The target is a STAS/SEC14 domain-containing protein from Hymenobacter. The site considered here spans a largely hydrophobic stretch of helix, a glycine-rich loop and a strand bearing two arginines.

Target sequence: MSPSTIYFQSAAGLVLEHTLDRYAELRYLPSKRQPGELATLLTQLGRLLLARGWHKFLSDNRQMTPYSADEKQWFTSQWLPGLVPRPNPLTGVVILPEQVVARLSFLEMSMKAGGGSLRYRTFHELDEALAYLVATE

The binder is a nanobody (VHH) with this starting sequence: EVQLVESGGGVVQPGGSLRLSCAASGFTISGYRLYWYRQAAGIERELIASIDDGGITDYVDSVKGRFTISRDNSENTMYLQMNSLRAEDTGLYYCAAELWDGGIQSVYWGQGTLVTVSS

In silico complex, binder last:
Amino acid sequence: MSPSTIYFQSAAGLVLEHTLDRYAELRYLPSKRQPGELATLLTQLGRLLLARGWHKFLSDNRQMTPYSADEKQWFTSQWLPGLVPRPNPLTGVVILPEQVVARLSFLEMSMKAGGGSLRYRTFHELDEALAYLVATE
Amino acid sequence: EVQLVESGGGVVQPGGSLRLSCAASGFTISGYRLYWYRQAAGIERELIASIDDGGITDYVDSVKGRFTISRDNSENTMYLQMNSLRAEDTGLYYCAAELWDGGIQSVYWGQGTLVTVSS
Repeated sequence: MSPSTIYFQSAAGLVLEHTLDRYAELRYLPSKRQPGELATLLTQLGRLLLARGWHKFLSDNRQMTPYSADEKQWFTSQWLPGLVPRPNPLTGVVILPEQVVARLSFLEMSMKAGGGSLRYRTFHELDEALAYLVATE
Repeated sequence: EVQLVESGGGVVQPGGSLRLSCAASGFTISGYRLYWYRQAAGIERELIASIDDGGITDYVDSVKGRFTISRDNSENTMYLQMNSLRAEDTGLYYCAAELWDGGIQSVYWGQGTLVTVSS
């Protein structure tokens, strides 16, 4: 994994900059998220990607706790359609949540992104996700 | 042309079993994640099970322990074994496949097979 610097940090997670390899990383922490924390993380990710002109990111969701109902609504109504500023096109390389409820919720929601500017590729293992991410332009 | 065709639905009593099949054509299922969804009347279609290329399975709590998703890459077919069926399992069952090539994601759906659980 390449060197990184912290772009944004909260109790919910980190947004990391991998300047040399030209990608952003979103890393979820195992804390229970308070209202708005998911939206803030993804908004900061979008800001970093736009500021750098990057079109790919790694999302480490392994420690992510289950989505709340409000989080699912926001994710599907605001993030997936591109109503939060971010590059177009954008590829998200995801290491799936270890918790089954979080994982199935993500998989269900990510299928709703189909054919749009945001494309998800999902993996169970870090090394597989990194190999795909490095190969992606 | 990519197609998914479900079969095996029918009428069964509570406590009974059914095995659903999802036959794929126009692509090889090897390498792709596959899903089962169900839709009860008046409710959004819900994901109930998934299986990845390596055979890792996931289930929602309401079916865990009763339903088993599996795949047979040589027959290009996915299955859902449904045991201990309940009235609330009644609905239209869809298979889905997530395909991607060159960073483009496409989702294909079957037309569904009806499962009715009634005494």

Numbering runs sequentially along each chain, not by an antibody scheme. All structures and effects on binding are computed, not measured in a laboratory. Each step modifies the running best, initially the starting design, which has no reliable pose on the target.

## Step 1: Y35K and G103L

In the prediction, Y35K with G103L appears to impair binding. CDR1 trades an aromatic ring for a positive charge, and CDR3 loses a flexible glycine. Neither design docks convincingly, so contacts cannot explain the loss.

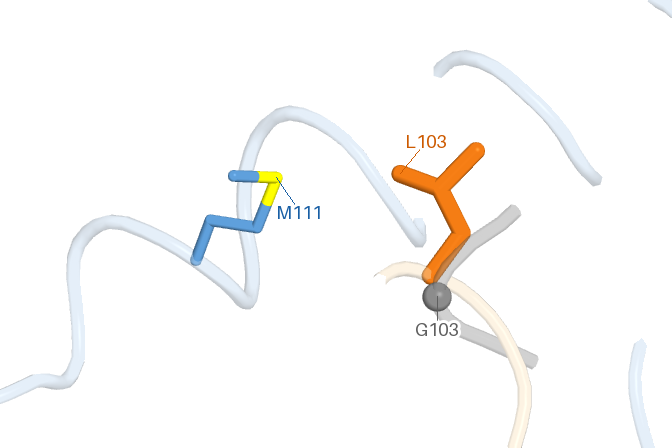
G103L near target Met111, with the old binder laid onto the new pose (old side chain gray, new orange, target residues blue). The close-ups each come from a single predicted structure, whose polar contacts are dashed; some don't hold up in repeat predictions, and the text doesn't count them.

## Step 2: R33V and W100Y

With R33V and W100Y on the binder, predicted affinity decreases relative to the running best. CDR1 loses a charge and a CDR3 aromatic shrinks, but the pose remains too uncertain to interpret.

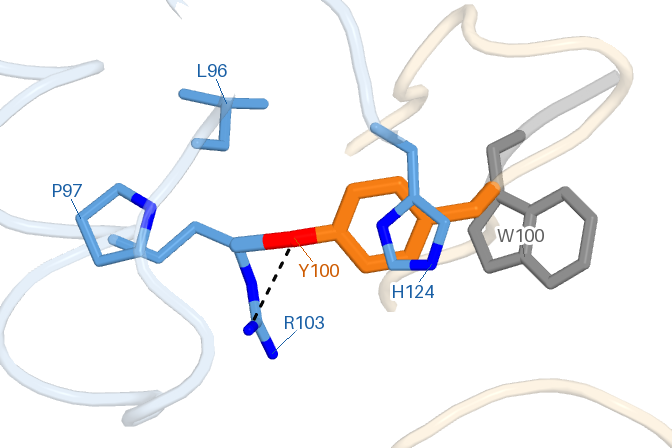
W100Y near target Leu96, Pro97, Arg103 and His124, with the old binder overlaid on the new pose.

## Step 3: D58E

As a variant of the running best, D58E is a weaker predicted binder. This CDR2 substitution keeps the charge and adds one methylene, so reach may matter, though no dependable pose shows how.

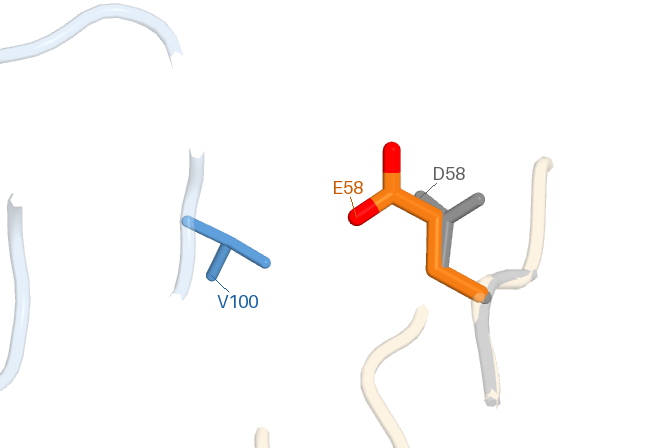
D58E near target Val100, with the old binder overlaid on the new pose.

## Step 4: D53E and I56H

When D53E and I56H are introduced, the modelled complex is tighter. A credible pose emerges, with CDR2 His56 resting against target His124, while binder Glu53 finds no steady partner. Packing between rings may help, although neither substitution is tested alone. Both carry forward.

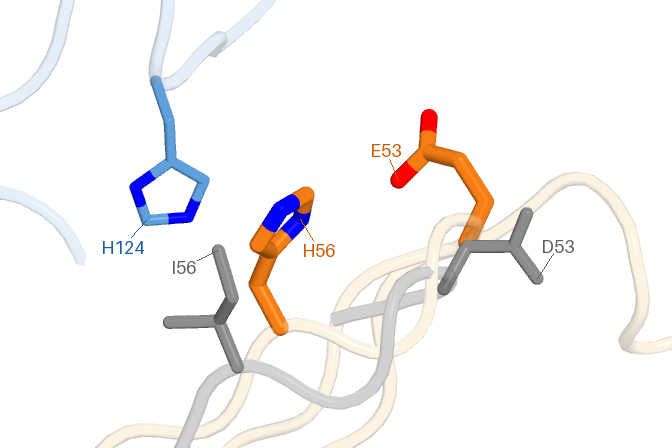
I56H and D53E, with target His124.

## Step 5: L99I

The L99I variant is predicted to bind about as tightly as the running best. Neither isomer at this CDR3 position holds a target contact. Binder Trp100 gains packing with target Tyr120, and binder Gly103 a backbone hydrogen bond to target Arg119, but binder Gln105 loses its hydrogen bond to the target Ser110 backbone. These changes may cancel, and Leu99 stays.

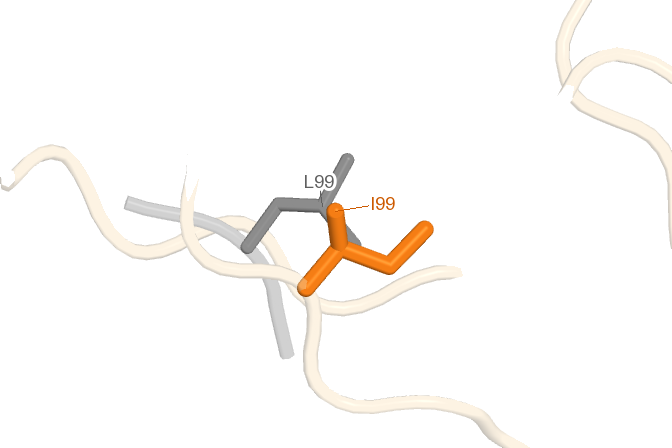
L99I, with no target residue close enough to draw.

## Step 6: G103E

Introduced into the running best, G103E produces a predicted gain in binding. In CDR3, Gly103 only grazes target Gly116 and Arg119, whereas Glu103 lies against that arginine, forming a salt bridge and a backbone hydrogen bond. This pairing plausibly outweighs the lost hydrogen bond from binder Gln105 to target Ser110. The substitution is kept.

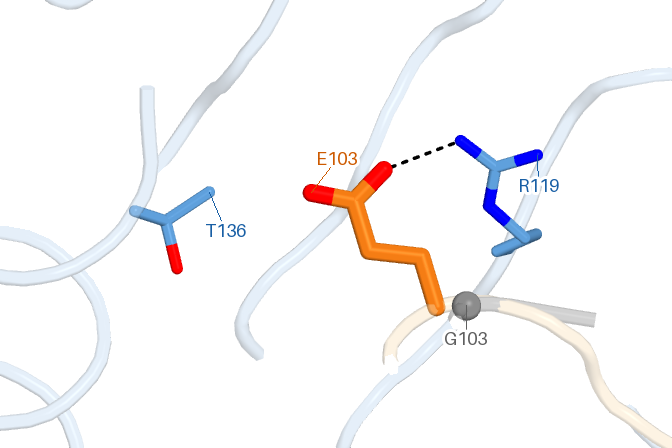
G103E with target Arg119 and Thr136, the old binder overlaid on the new pose.

## Step 7: R33F and Y35D

R33F with Y35D appears to impair modelled binding severely. In the running best, binder Arg33 leans on target Leu107 and binder Tyr35 on target Met111; the variant has no reliable pose. A carboxylate is probably a poor neighbour for methionine, but either substitution could be responsible.

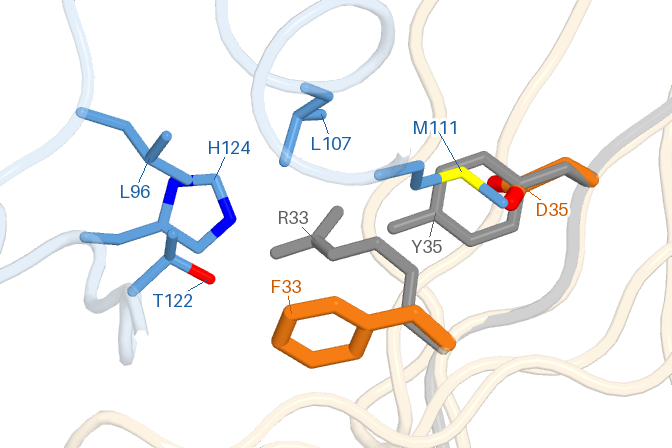
R33F and Y35D laid onto the earlier pose, near target Leu107 and Met111.

## Step 8: R33Y and H56L

With R33Y and H56L on the binder, predicted affinity falls sharply. The substitutions replace side chains that meet target Leu107 and His124, and docking becomes uncertain. Losing the flexible arginine, the histidine ring or both may be the cause.

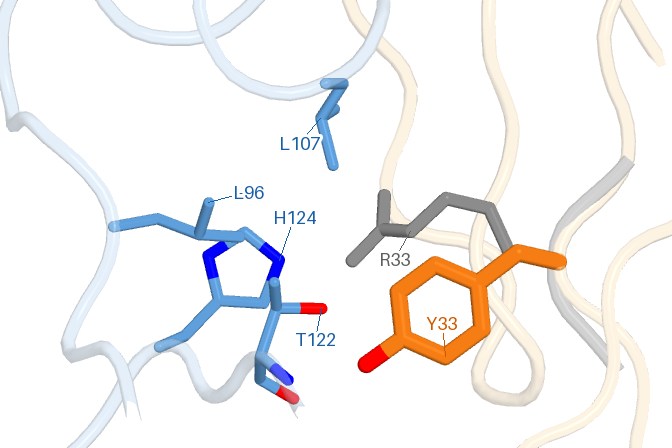
R33Y laid onto the earlier pose, near target Leu96, Leu107, Thr122 and His124.

## Step 9: H56F and E98Q

As a variant of the running best, H56F with E98Q is a far stronger predicted binder. Binder Phe56 preserves the packing against target His124. In CDR3, Glu98 has no steady contact, but Gln98 hydrogen-bonds to the target Ser110 backbone and nestles against Met111. An amide can donate a hydrogen bond and costs less to bury than a carboxylate, which may suit this spot.

The pose also shifts. Binder Glu53 gains a salt bridge to target Arg121, binder Ile104 meets target Gly115, and binder Gln105 pairs its backbone with target Gly116. Binder Asp52 loses its hydrogen bond to target His124, and binder Trp100 leaves target Arg121. The credit cannot be divided, and both substitutions carry forward.

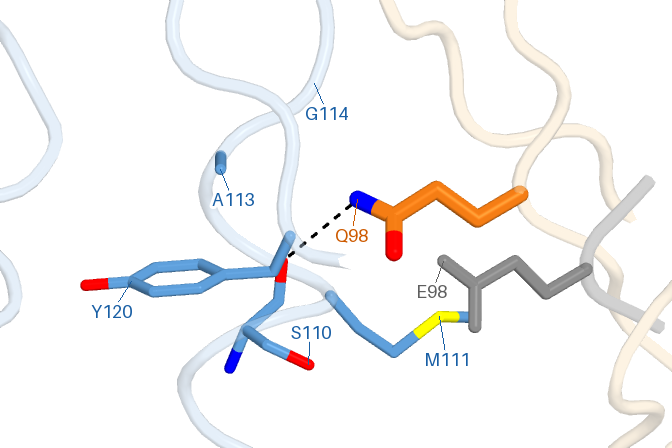
E98Q with target Ser110, Met111, Ala113, Gly114 and Tyr120.

## Step 10: R33V and D58E

When R33V and D58E are introduced, the modelled complex is much weaker and its pose unreliable. Beforehand, binder Arg33 contacts target Leu107, while binder Asp58 sits against target Arg103 and Leu104 and forms a salt bridge with that arginine. Valine may be too short and glutamate too long, consistent with steps 2 and 3.

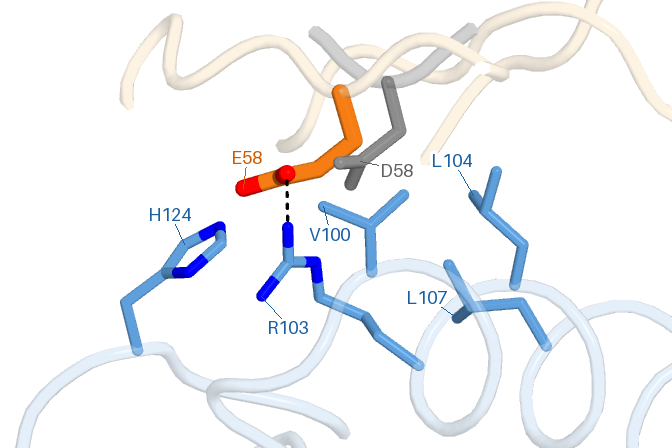
D58E with target Val100, Arg103, Leu104 and Leu107.

## Step 11: Q105L and V107A

The variant carrying Q105L and V107A is predicted to bind less tightly than the running best. Binder Leu105 retains the backbone hydrogen bonds to target Gly115 and Gly116 and the packing with Arg119, and adds target Ala113. Binder Ala107, however, only skims target Met111, where valine fits closely. That loss may outweigh new contacts from binder Gln98, Trp100 and Trp109, though the leucine could also contribute.

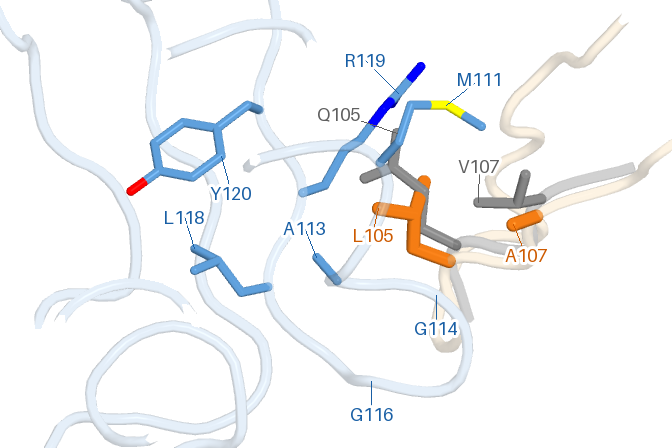
Q105L and V107A with target Met111, Ala113, Gly116 and Arg119.

## Step 12: D52E

Introduced into the running best, D52E produces a large predicted loss in binding. In CDR2, Asp52 hardly reaches target His124, while Glu52 presses against it and forms a hydrogen bond. Binder Leu47 also gains contact with target Leu104. Yet binder Glu53 loses its salt bridge, and binder Gln105 its backbone bond to target Gly116. The longer side chain may win a local contact by displacing the wider interface.

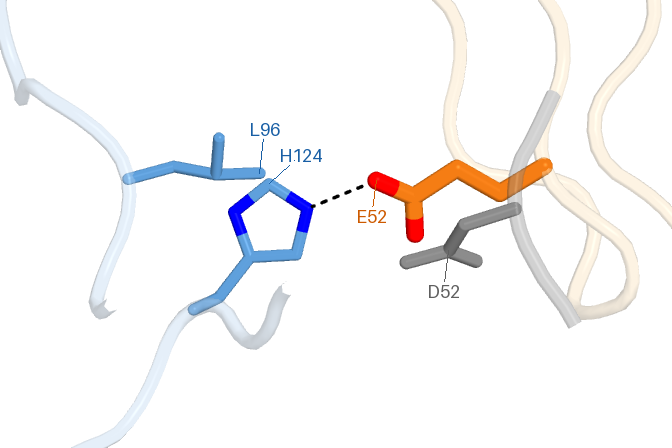
D52E with target Leu96 and His124.

## Step 13: W100F and I104G

W100F with I104G appears to impair binding in the model. Binder Trp100 lies against target Arg119, whereas Phe100 meets target Arg121. Binder Gly104 gives up isoleucine's packing with target Gly115, and neighbouring Gln105 loses its backbone bond to target Gly116. Smaller side chains and added flexibility may loosen CDR3.

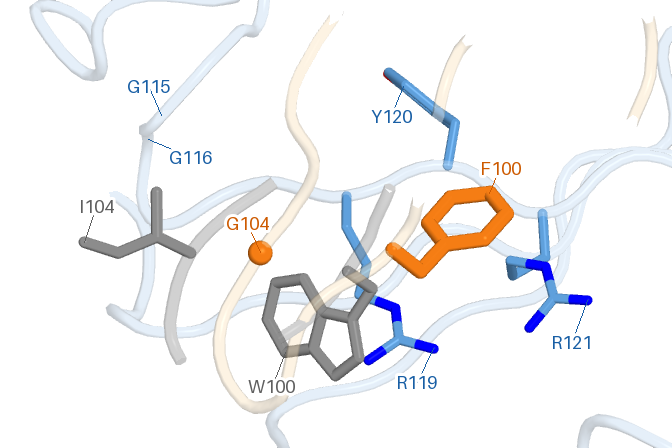
W100F and I104G with target Gly115, Gly116, Arg119 and Arg121.

## Step 14: F56I and Q98E

With F56I and Q98E restoring two starting residues, predicted affinity drops steeply. Binder Ile56 scarcely reaches target His124, and binder Glu98 still meets target Met111 but loses the hydrogen bond to Ser110. The contacts that binder Glu53, Ile104 and Gln105 gain in step 9 vanish, and new ones from Leu47, Asp52 and Asp58 evidently do not compensate. This supports the ring and the amide as a pair, without separating them.

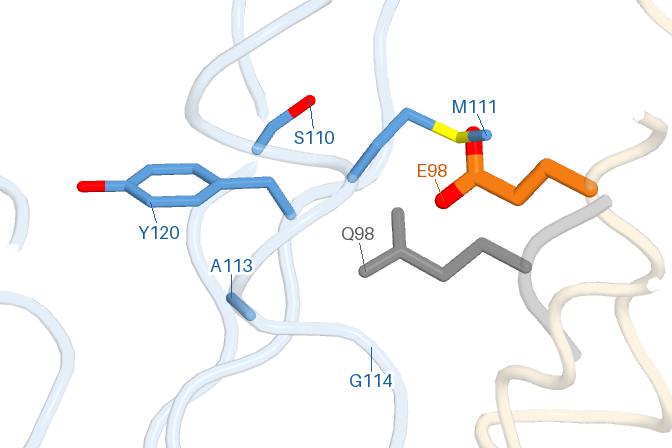
Q98E with target Ser110, Met111, Ala113, Gly114 and Tyr120.

## Step 15: R33Y and Q98E

As a variant of the running best, R33Y with Q98E is a far weaker predicted binder, with no trustworthy pose. The binder gives up both the arginine beside target Leu107 and the amide bonded to target Ser110. Either loss could matter.

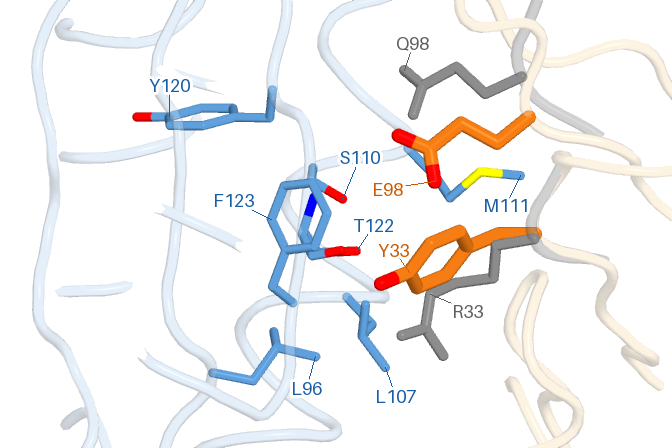
R33Y and Q98E laid onto the earlier pose, near target Leu107, Ser110 and Met111.

## Step 16: I29F

When I29F is introduced, the computed complex is weaker. Neither residue at this CDR1 position steadily touches the target, so contacts do not explain the result. The larger ring might disturb the loop's own packing.

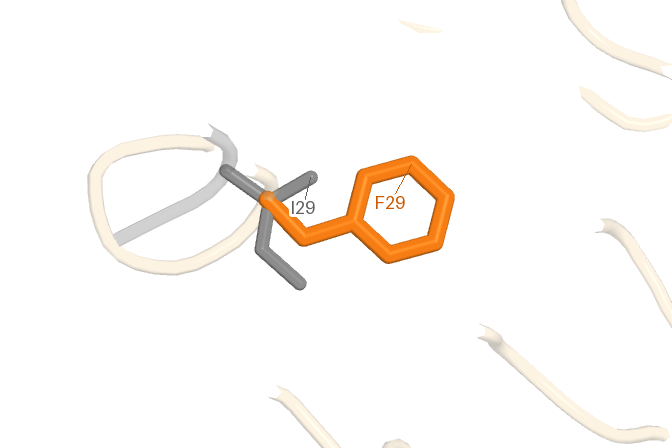
I29F, with no target residue close enough to draw.

## Step 17: A96Y and I104T

The variant carrying A96Y and I104T is predicted to bind far less tightly than the running best. Binder Ala96 only brushes target Met111, while Tyr96 lies against it and hydrogen-bonds to its backbone. Binder Gln98 and Trp100 also gain contacts. However, binder Val107 loses its hold on target Met111, and binder Thr104 makes only glancing contact with target Gly115. Crowding by tyrosine, the loss of isoleucine's packing or both may be responsible.

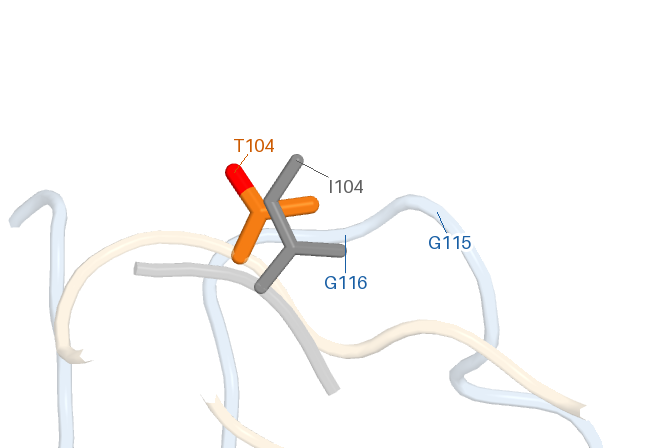
I104T with target Gly115 and Gly116.

## What this target wants

The overall best design carries D53E, I56F (by way of histidine), E98Q and G103E. It is predicted to bind far better than the start, with a confidently modelled interface.

Final sequence: EVQLVESGGGVVQPGGSLRLSCAASGFTISGYRLYWYRQAAGIERELIASIDEGGFTDYVDSVKGRFTISRDNSENTMYLQMNSLRAEDTGLYYCAAQLWDGEIQSVYWGQGTLVTVSS

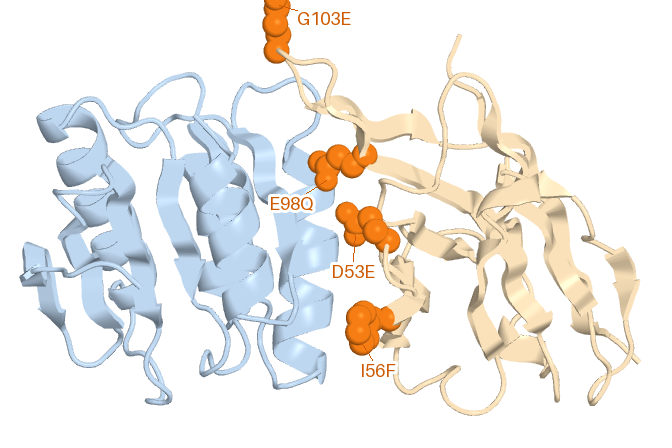
The final complex, with the target pale blue, the binder pale orange and side chains that differ from the start as orange spheres.

Along the target helix, the predictions favor surrounding Met111 with the binder's aromatic Tyr35 and Tyr37, hydrophobic Val107 and a neutral amide at 98 that also bonds to the target backbone. They favor keeping binder Arg33 against target Leu107, although it is never replaced alone, and the short binder Asp58 opposite target Arg103.

Beyond the helix, they favor a ring at binder position 56 against target His124 and an acid at 53 facing target Arg121. Binder Trp100 covers target Arg119, while binder Ile104 and the Gln105 backbone hold the glycine-rich loop. Binder Glu103 helps when introduced, though its salt bridge is not among the final contacts.

The predictions argue against lengthening the binder's acids at 52 and 58 or placing phenylalanine at 29. They also caution against chasing new contacts at the expense of the Glu53 salt bridge, the CDR3 backbone pairing or the existing fit around target Met111.